# Substitutions in a minibinder for a dinitrogenase cofactor biosynthesis protein

The target is a bacterial dinitrogenase iron-molybdenum cofactor biosynthesis domain-containing protein.

Target sequence: MKIGLLCDALGYKLMGAENAGHVKIYTIEDGALHEEEVKRIGDTGKLDVLIGKTMSESVVNSVDADIYLLSGADWVIKALEGYVMGTENMKKYRR

Starting binder: MSEELKARIRRASRAKRRTNENIIQIMIEQVEYRIRQAGGGAASREDRRMLRRLRAQLAFVRAQL

Predicted structure:
């Protein structure tokens, strides 16, 4: 499973589509967690999940992923935990 | 650490608990980095509190593995 999170250039702060230029990517395989270097939104390849504070049609059209919105977390890694553990209220984005 | 988070960790599969362990380790590294960059003092007080909480959470998750 490959999870992308809208972020700042360093991959630390969770951002909305209006402010994000980058995506931090984590891969989960059989409990193992692997991180990739931060990529620009257009360069992510295929993702299973994309998480951001907000979305735009531009970002939605740039990825083929299940999209979730999370306004309550400021950090990429906290949002990742919230998704994995189900500890955050995330709203699925419907197209 | 909240009771809701403890309950979710206890109910989680072993694979999911391993993933959470890895996530918490990354969180700790990021908080430690922020504390070092702040040079200590009052500016790092909230991060030091968070670091203590994350270390407790890590110990709890490891006990469930």
């Amino acid at each position: 499973m490959k999870i992308g999170l809208l972020c700042d250039a360093l991959g630390y702060k969770l951002m909305g589509a209006e402010n994000a230029g980058h995506v931090k990517i984590y891969t989960i395989e059989d409990g193992a967690l692997h991180e990739e270097e931060v990529k620009r939104i257009g360069d992510t390849g295929k993702l299973d999940v994309l998480i951001g504070k907000t979305m735009s049609e531009s970002v939605v059209n740039s990825v083929d992923a299940d999209i979730y919105l999370l306004s309550g977390a400021d950090w990429v890694i906290k949002a990742l935990e919230g998704y994995v553990m189900g500890t955050e209220n995330m709203k699925k984005y419907r197209r | 650490m909240s009771e809701e988070l403890k309950a979710r960790i206890r109910r989680a599969s072993r694979a999911k608990r391993r993933t959470n362990e890895n996530i918490i380790q990354i969180m700790i590294e990021q908080v430690e980095y922020r504390i070092r960059q702040a040079g200590g003092g009052a500016a790092s007080r909230e991060d030091r509190r968070m670091l203590r909480r994350l270390r407790a959470q890590l110990a709890f998750v490891r006990a469930q593995l």

Every structure and binding effect here is a computed prediction, not a measurement.

## T19Y

Problem: In helix 2 of the starting binder, our baseline, T19 rests against target I28 and V84 and hydrogen-bonds to the G31 backbone. Is the T19Y candidate predicted to bind worse?

Solution: Yes, far worse, with no reliable placement on the target. Tyrosine is probably too large for the site and cannot reproduce threonine's short-range hydrogen bonding. The baseline stays.

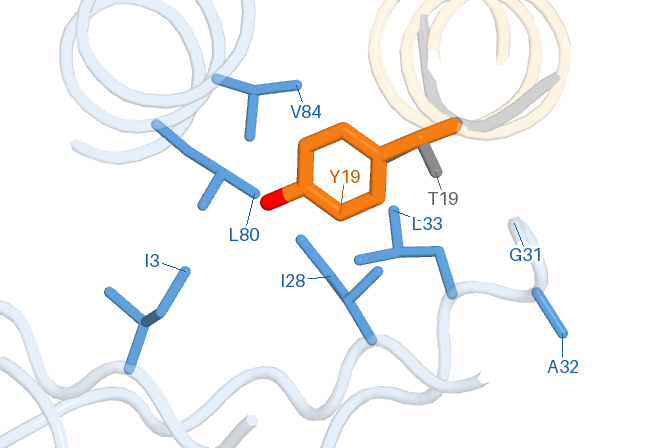
T19Y near target I28, G31 and V84, with the old side chain gray, the new one orange and target residues blue. Each close-up shows one of several predicted models, with close polar atoms joined by dashes; only those that persist from model to model count as bonds in the text.

## R8I

Problem: R8, in binder helix 1, hydrogen-bonds to the backbone of target M85 and G86 and lies against G86 and T87. Would R8I be a stronger or a weaker candidate?

Solution: Much weaker, it seems: no dependable complex is predicted. Isoleucine has neither arginine's reach nor side-chain donors for the target backbone. We discard it.

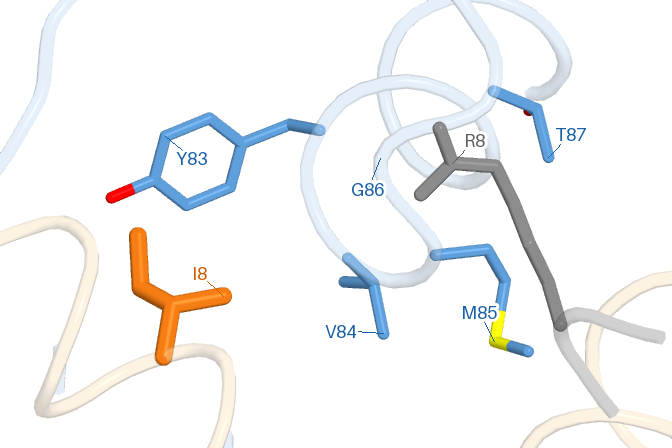
R8I beside target M85, G86 and T87.

## R18V + I23E

Problem: In binder helix 2, R18 touches target G31, while I23 nestles among I77, L80, E81 and V84. Does R18V + I23E leave predicted binding unchanged?

Solution: No, it falls sharply, and the binder's position becomes uncertain. Glutamate would bring a negative charge into a mostly hydrophobic patch beside target E81, a plausible cause, though R18V may contribute. Neither is kept.

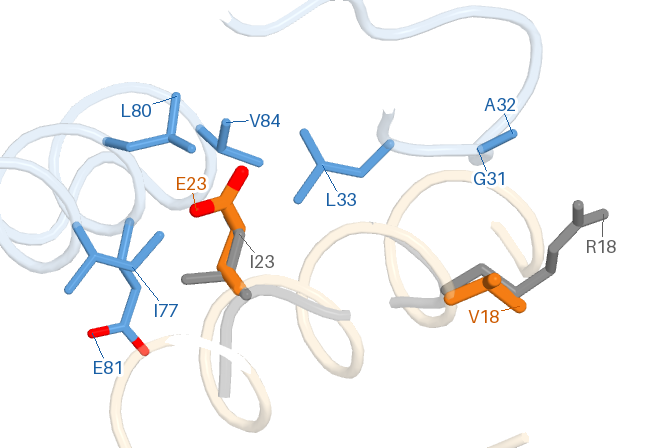
R18V + I23E with target G31, I77, L80, E81 and V84.

## A12I

Problem: A12, in a binder loop, only grazes target M85. Evaluate the effect of A12I on predicted affinity.

Solution: It decreases greatly, and no convincing complex forms. So faint a contact does not explain this; perhaps the loop cannot accommodate a branched side chain. Alanine stays.

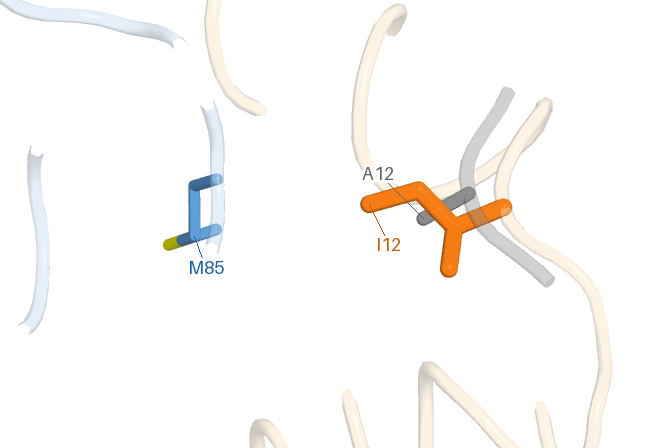
A12I near target M85.

## Q30F

Problem: Q30, in binder helix 2, leans on target Y12. Up, down or flat: where does Q30F send predicted binding?

Solution: Far down, without a trustworthy binding position. An aromatic partner for tyrosine sounds attractive, but this site may prefer a slender side chain with a polar tip. The baseline holds.

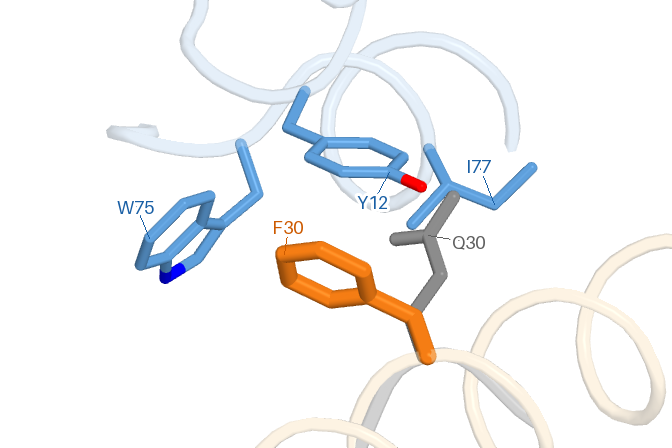
Q30F with target Y12, W75 and I77.

## A15V

Problem: A15, in binder helix 2, brushes target D30 and G31. Is A15V expected to bind worse?

Solution: Yes, far worse, and the binder finds no settled position. Valine may crowd the target loop, and it suits helices less well than alanine. We keep alanine.

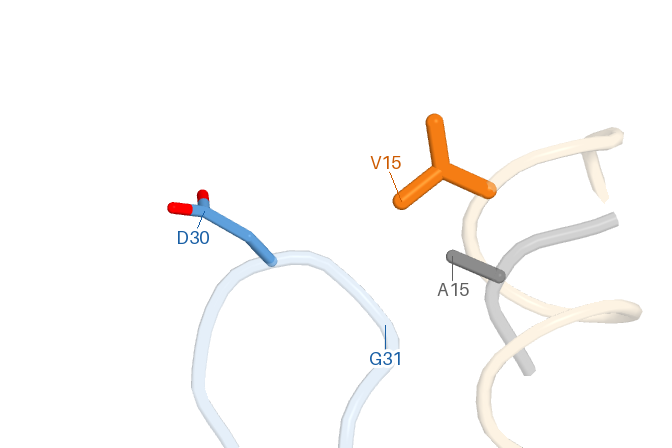
A15V beside target D30 and G31.

## N20H

Problem: N20, in binder helix 2, hydrogen-bonds to target E81 and touches M85. Would N20H make a stronger or a weaker candidate?

Solution: Much stronger, by prediction. Histidine preserves both interactions and also packs against E81, so its ring probably adds contact surface without sacrificing the hydrogen bond. Nearby, binder M27 gains contact with target W75 while binder R34 loses it. N20H becomes the baseline.

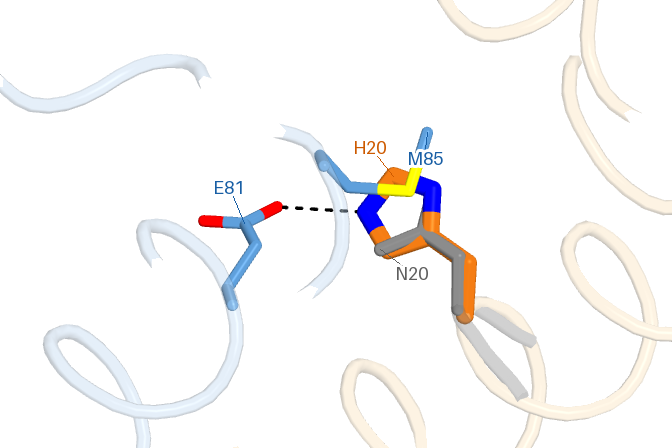
N20H with target E81 and M85.

## I23K

Problem: Binder I23 sits among target I77, L80, E81 and V84. Does I23K leave predicted binding unchanged?

Solution: No, it drops steeply, with no credible complex. Lysine could in principle pair with target E81, but the surrounding hydrophobic residues apparently welcome neither charge. We reject it.

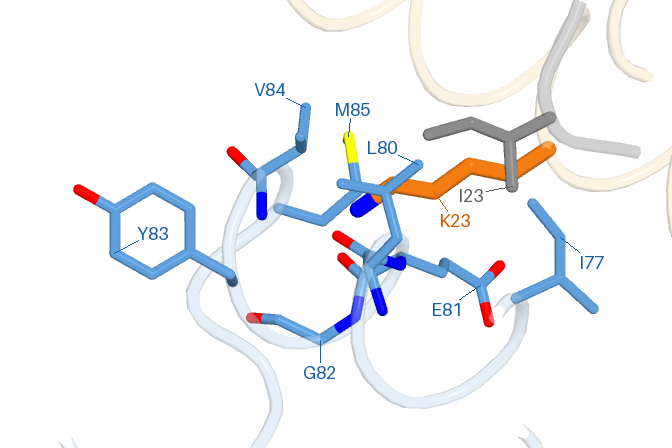
I23K among target I77, L80, E81 and V84.

## R8S + M27K

Problem: Binder R8 hydrogen-bonds to the backbone of target M85 and G86, and M27, in binder helix 2, spreads over target W75, I77, K78 and E81. Evaluate the effect of R8S + M27K on predicted affinity.

Solution: It decreases greatly. Serine retains only the bond to M85. Lysine touches I77 and forms a salt bridge with E81 but leaves W75 and K78, and binder V31 and M50 also lose W75. The salt bridge seems poor compensation, although either substitution could be responsible. Both are dropped.

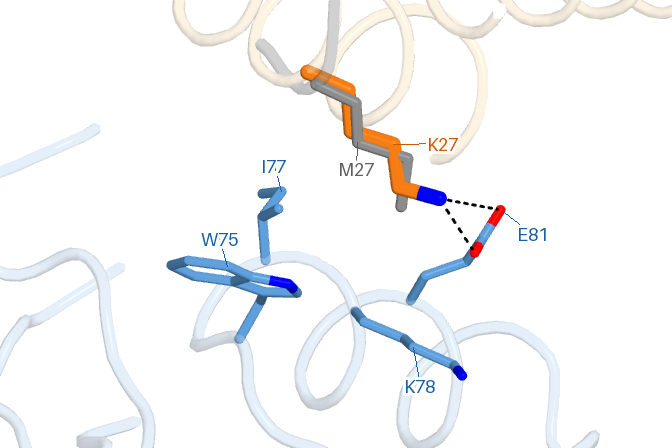
M27K with target W75, I77, K78 and E81.

## I9T + R34Y

Problem: I9, in binder helix 1, just reaches target M85, and R34, in helix 2, skims target W75. Is predicted binding up, down or flat with I9T + R34Y?

Solution: Down. Threonine remains marginal and tyrosine settles against W75, but binder M50 loses W75 and binder R8 loses its bond to the M85 backbone. Those losses may outweigh the aromatic contact, though we cannot separate the substitutions. The baseline stands.

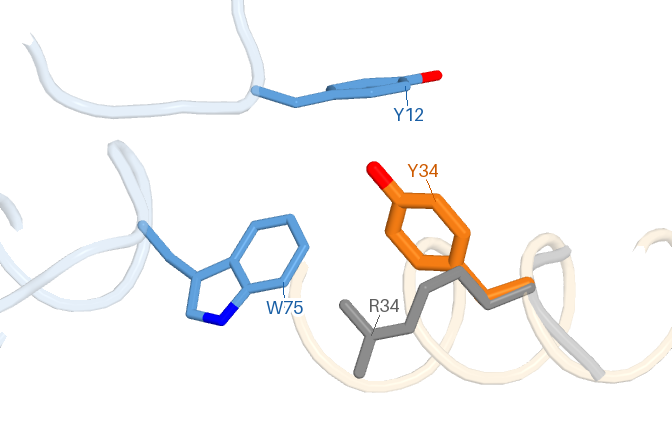
R34Y near target Y12 and W75.

## Q30M

Problem: Binder Q30 rests on target Y12. Is Q30M predicted to bind worse?

Solution: Yes, worse. Methionine leaves Y12 for target W75 and I77, while binder M27 loses W75, suggesting that the methionines compete for one surface. Flexibility may explain why it does less harm than phenylalanine. Glutamine stays.

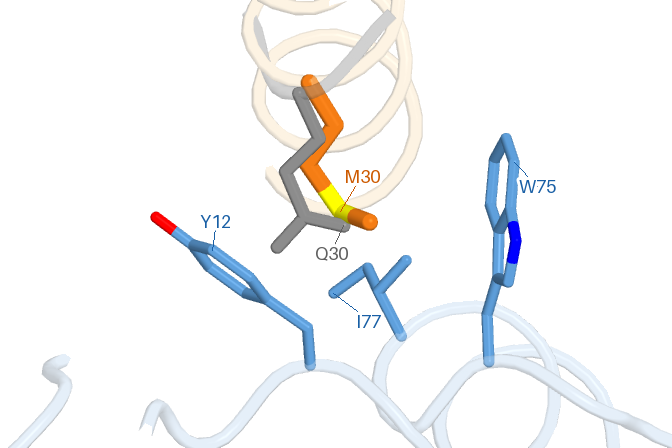
Q30M with target Y12, W75 and I77.

## N22A

Problem: N22, in binder helix 2, lies against target L33. Would N22A be a stronger or a weaker candidate?

Solution: Neither; it seems equivalent in the prediction. Alanine still touches L33, so asparagine's amide probably adds little. The baseline keeps N22.

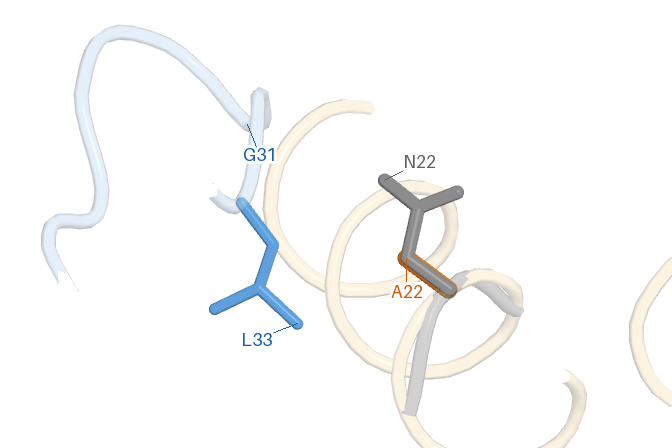
N22A near target G31 and L33.

## T19L

Problem: Binder T19 combines contact with target I28 and V84 with hydrogen bonding to the G31 backbone. Does T19L leave predicted binding unchanged?

Solution: No, it goes down. Leucine keeps I28 and V84 and adds L33, but the bonds to G31 vanish, as does binder R8's bond to target M85. Together with the larger loss for tyrosine, this suggests a site suited to a small hydrogen-bonding residue. Threonine remains.

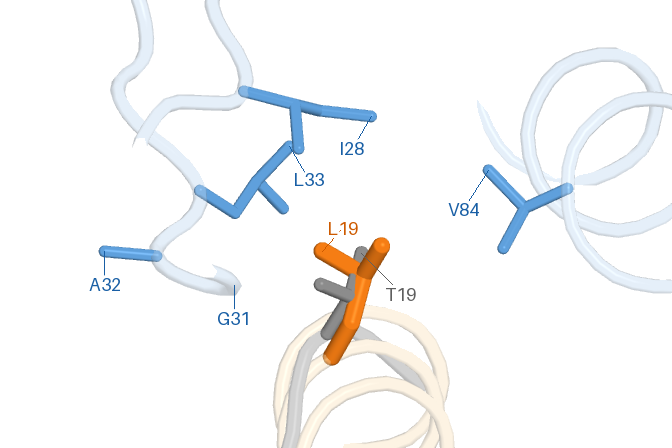
T19L with target I28, G31, L33 and V84.

## I23S

Problem: Binder I23 covers target I77, L80, E81 and V84. Evaluate the effect of I23S on predicted affinity.

Solution: It decreases greatly, leaving no reliable complex. Serine is uncharged, so charge alone cannot explain the results here. Serine, lysine and glutamate all lack isoleucine's branched hydrophobic bulk, the likely requirement. I23 stays.

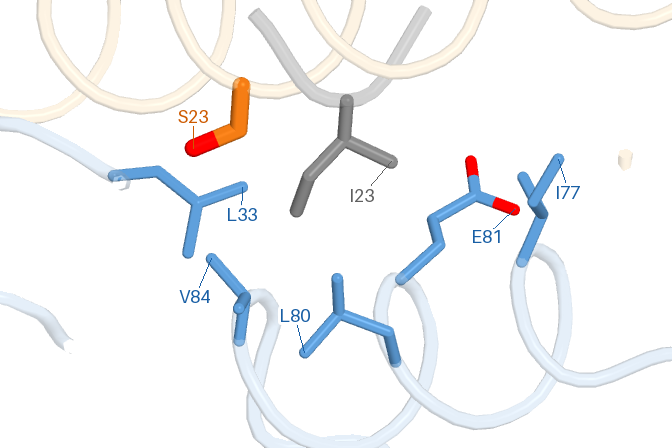
I23S among target I77, L80, E81 and V84.

## K16T + N22Q

Problem: In binder helix 2, K16 lies on target M85 and N22 on target L33. Up, down or flat: what is predicted for K16T + N22Q?

Solution: Up. Threonine makes only glancing contact with V84 and M85, while glutamine keeps L33 and hydrogen-bonds to the G31 and L33 backbone. Binder R18 also gains a bond to the target D30 backbone, and binder R8 gains contact with target T87. Glutamine's extra reach is a plausible reason, but neither substitution is tested alone. Both enter the baseline.

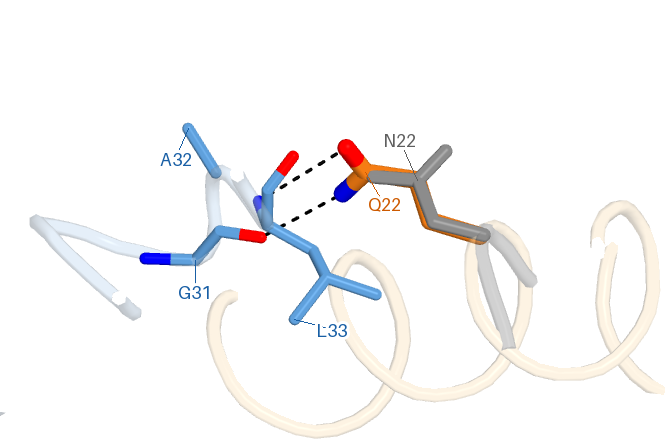
N22Q with target G31, A32 and L33.

## Q22F

Problem: Binder Q22 touches target L33 and hydrogen-bonds to the G31 and L33 backbone. Is Q22F expected to bind worse?

Solution: Yes, worse. Phenylalanine lies against A32 and L33 but cannot make those bonds, and binder R18 loses its bond to target D30. Hydrogen bonding seems worth more here than added hydrophobic surface, so Q22 stays.

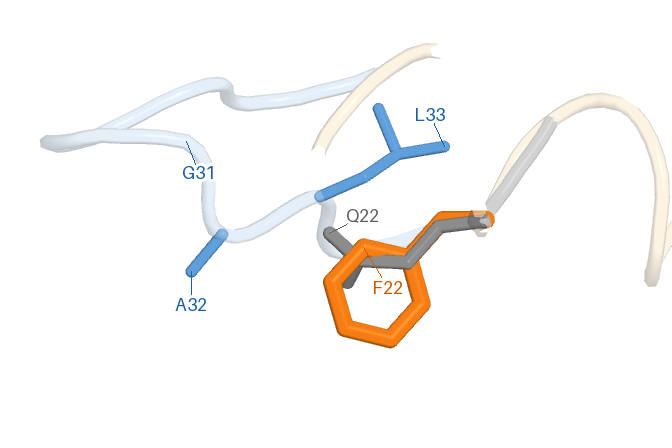
Q22F with target G31, A32 and L33.

## R8L

Problem: Binder R8 now runs along target M85, G86 and T87, hydrogen-bonding to the G86 backbone. Would R8L be a stronger or a weaker candidate?

Solution: Much weaker, it seems, with no dependable complex predicted. Leucine suits helices better than isoleucine yet fares similarly, pointing to arginine's length and polar tip as the missing features. We retain arginine.

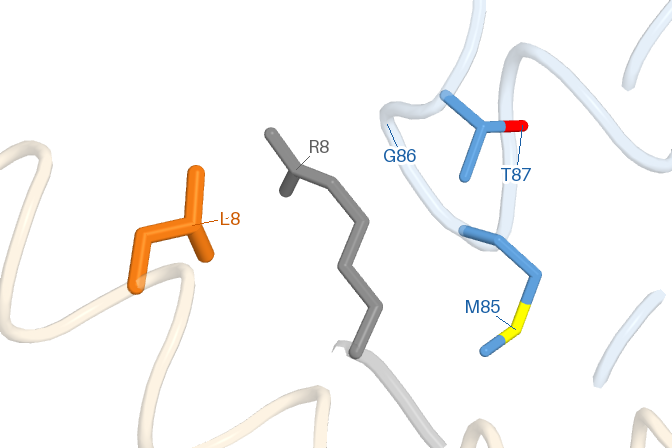
R8L beside target M85, G86 and T87.

## L5F + M50L

Problem: L5, in binder helix 1, grazes target E81, M85 and T87, while M50, in helix 3, rests on target W75. Does L5F + M50L leave predicted binding unchanged?

Solution: Yes, essentially unchanged. Phenylalanine makes no lasting contact, leucine hardly reaches W75, and binder R8 loses its hold on target G86 and T87. The contacts do not explain why this costs so little, and they caution against crediting R8's value to one bond. Neither substitution is adopted.

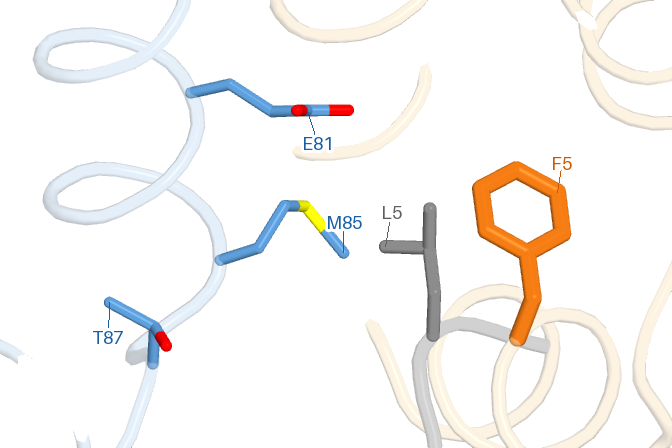
L5F near target E81, M85 and T87.

## E4S

Problem: E4, in binder helix 1, has no persistent contact with the target. Evaluate the effect of E4S on predicted affinity.

Solution: There is no discernible effect. Serine also stays clear of the target, which probably explains the tolerance. Binder R34 gains contact with target W75, and binder R8 loses contact with target M85. The baseline is retained.

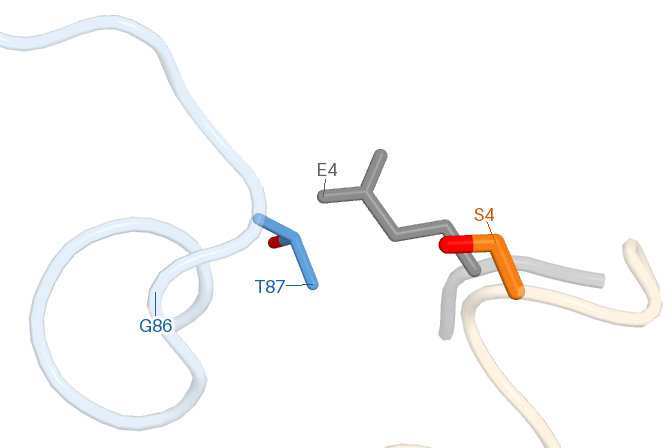
E4S near target G86 and T87.

## What the target wants from a binder

The best design carries K16T + N20H + N22Q, has a confidently modelled interface and is predicted to bind far better than the starting binder.

Final binder: MSEELKARIRRASRATRRTHEQIIQIMIEQVEYRIRQAGGGAASREDRRMLRRLRAQLAFVRAQL

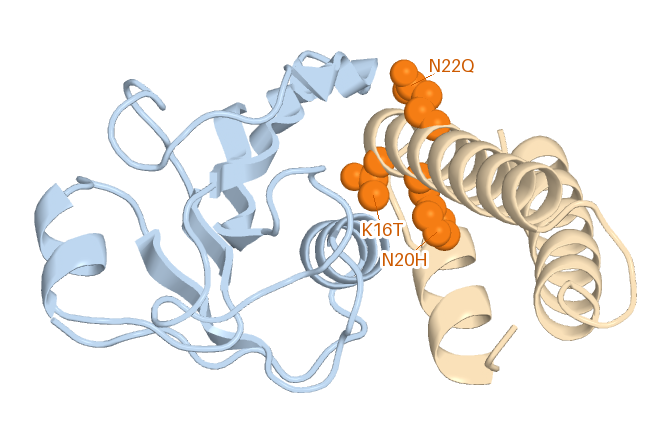
The final complex, with the target pale blue, the binder pale orange and side chains that differ from the start as orange spheres.

The predictions favor a hydrophobic center on binder helix 2. I23 fills the patch around target I77, L80 and V84, I26 adds contact with I77, and M27 joins V31 and helix 3's M50 against target W75.

Around that center, they favor polar side chains of the right reach. Binder H20, the clearest single gain, both bonds to and packs against target E81. Small T19, with R18 and Q22, engages the target backbone at D30, G31 and L33. Long R8 follows target M85 to T87, and Q30 meets target Y12 and W75.

They disfavor charged or small polar residues at binder position 23, hydrophobic replacements at 8, 19 and 30, an aromatic ring at 22, and branched replacements for A12 and A15. On this target, extra hydrophobic contact does not appear to repay the loss of well-placed backbone hydrogen bonds.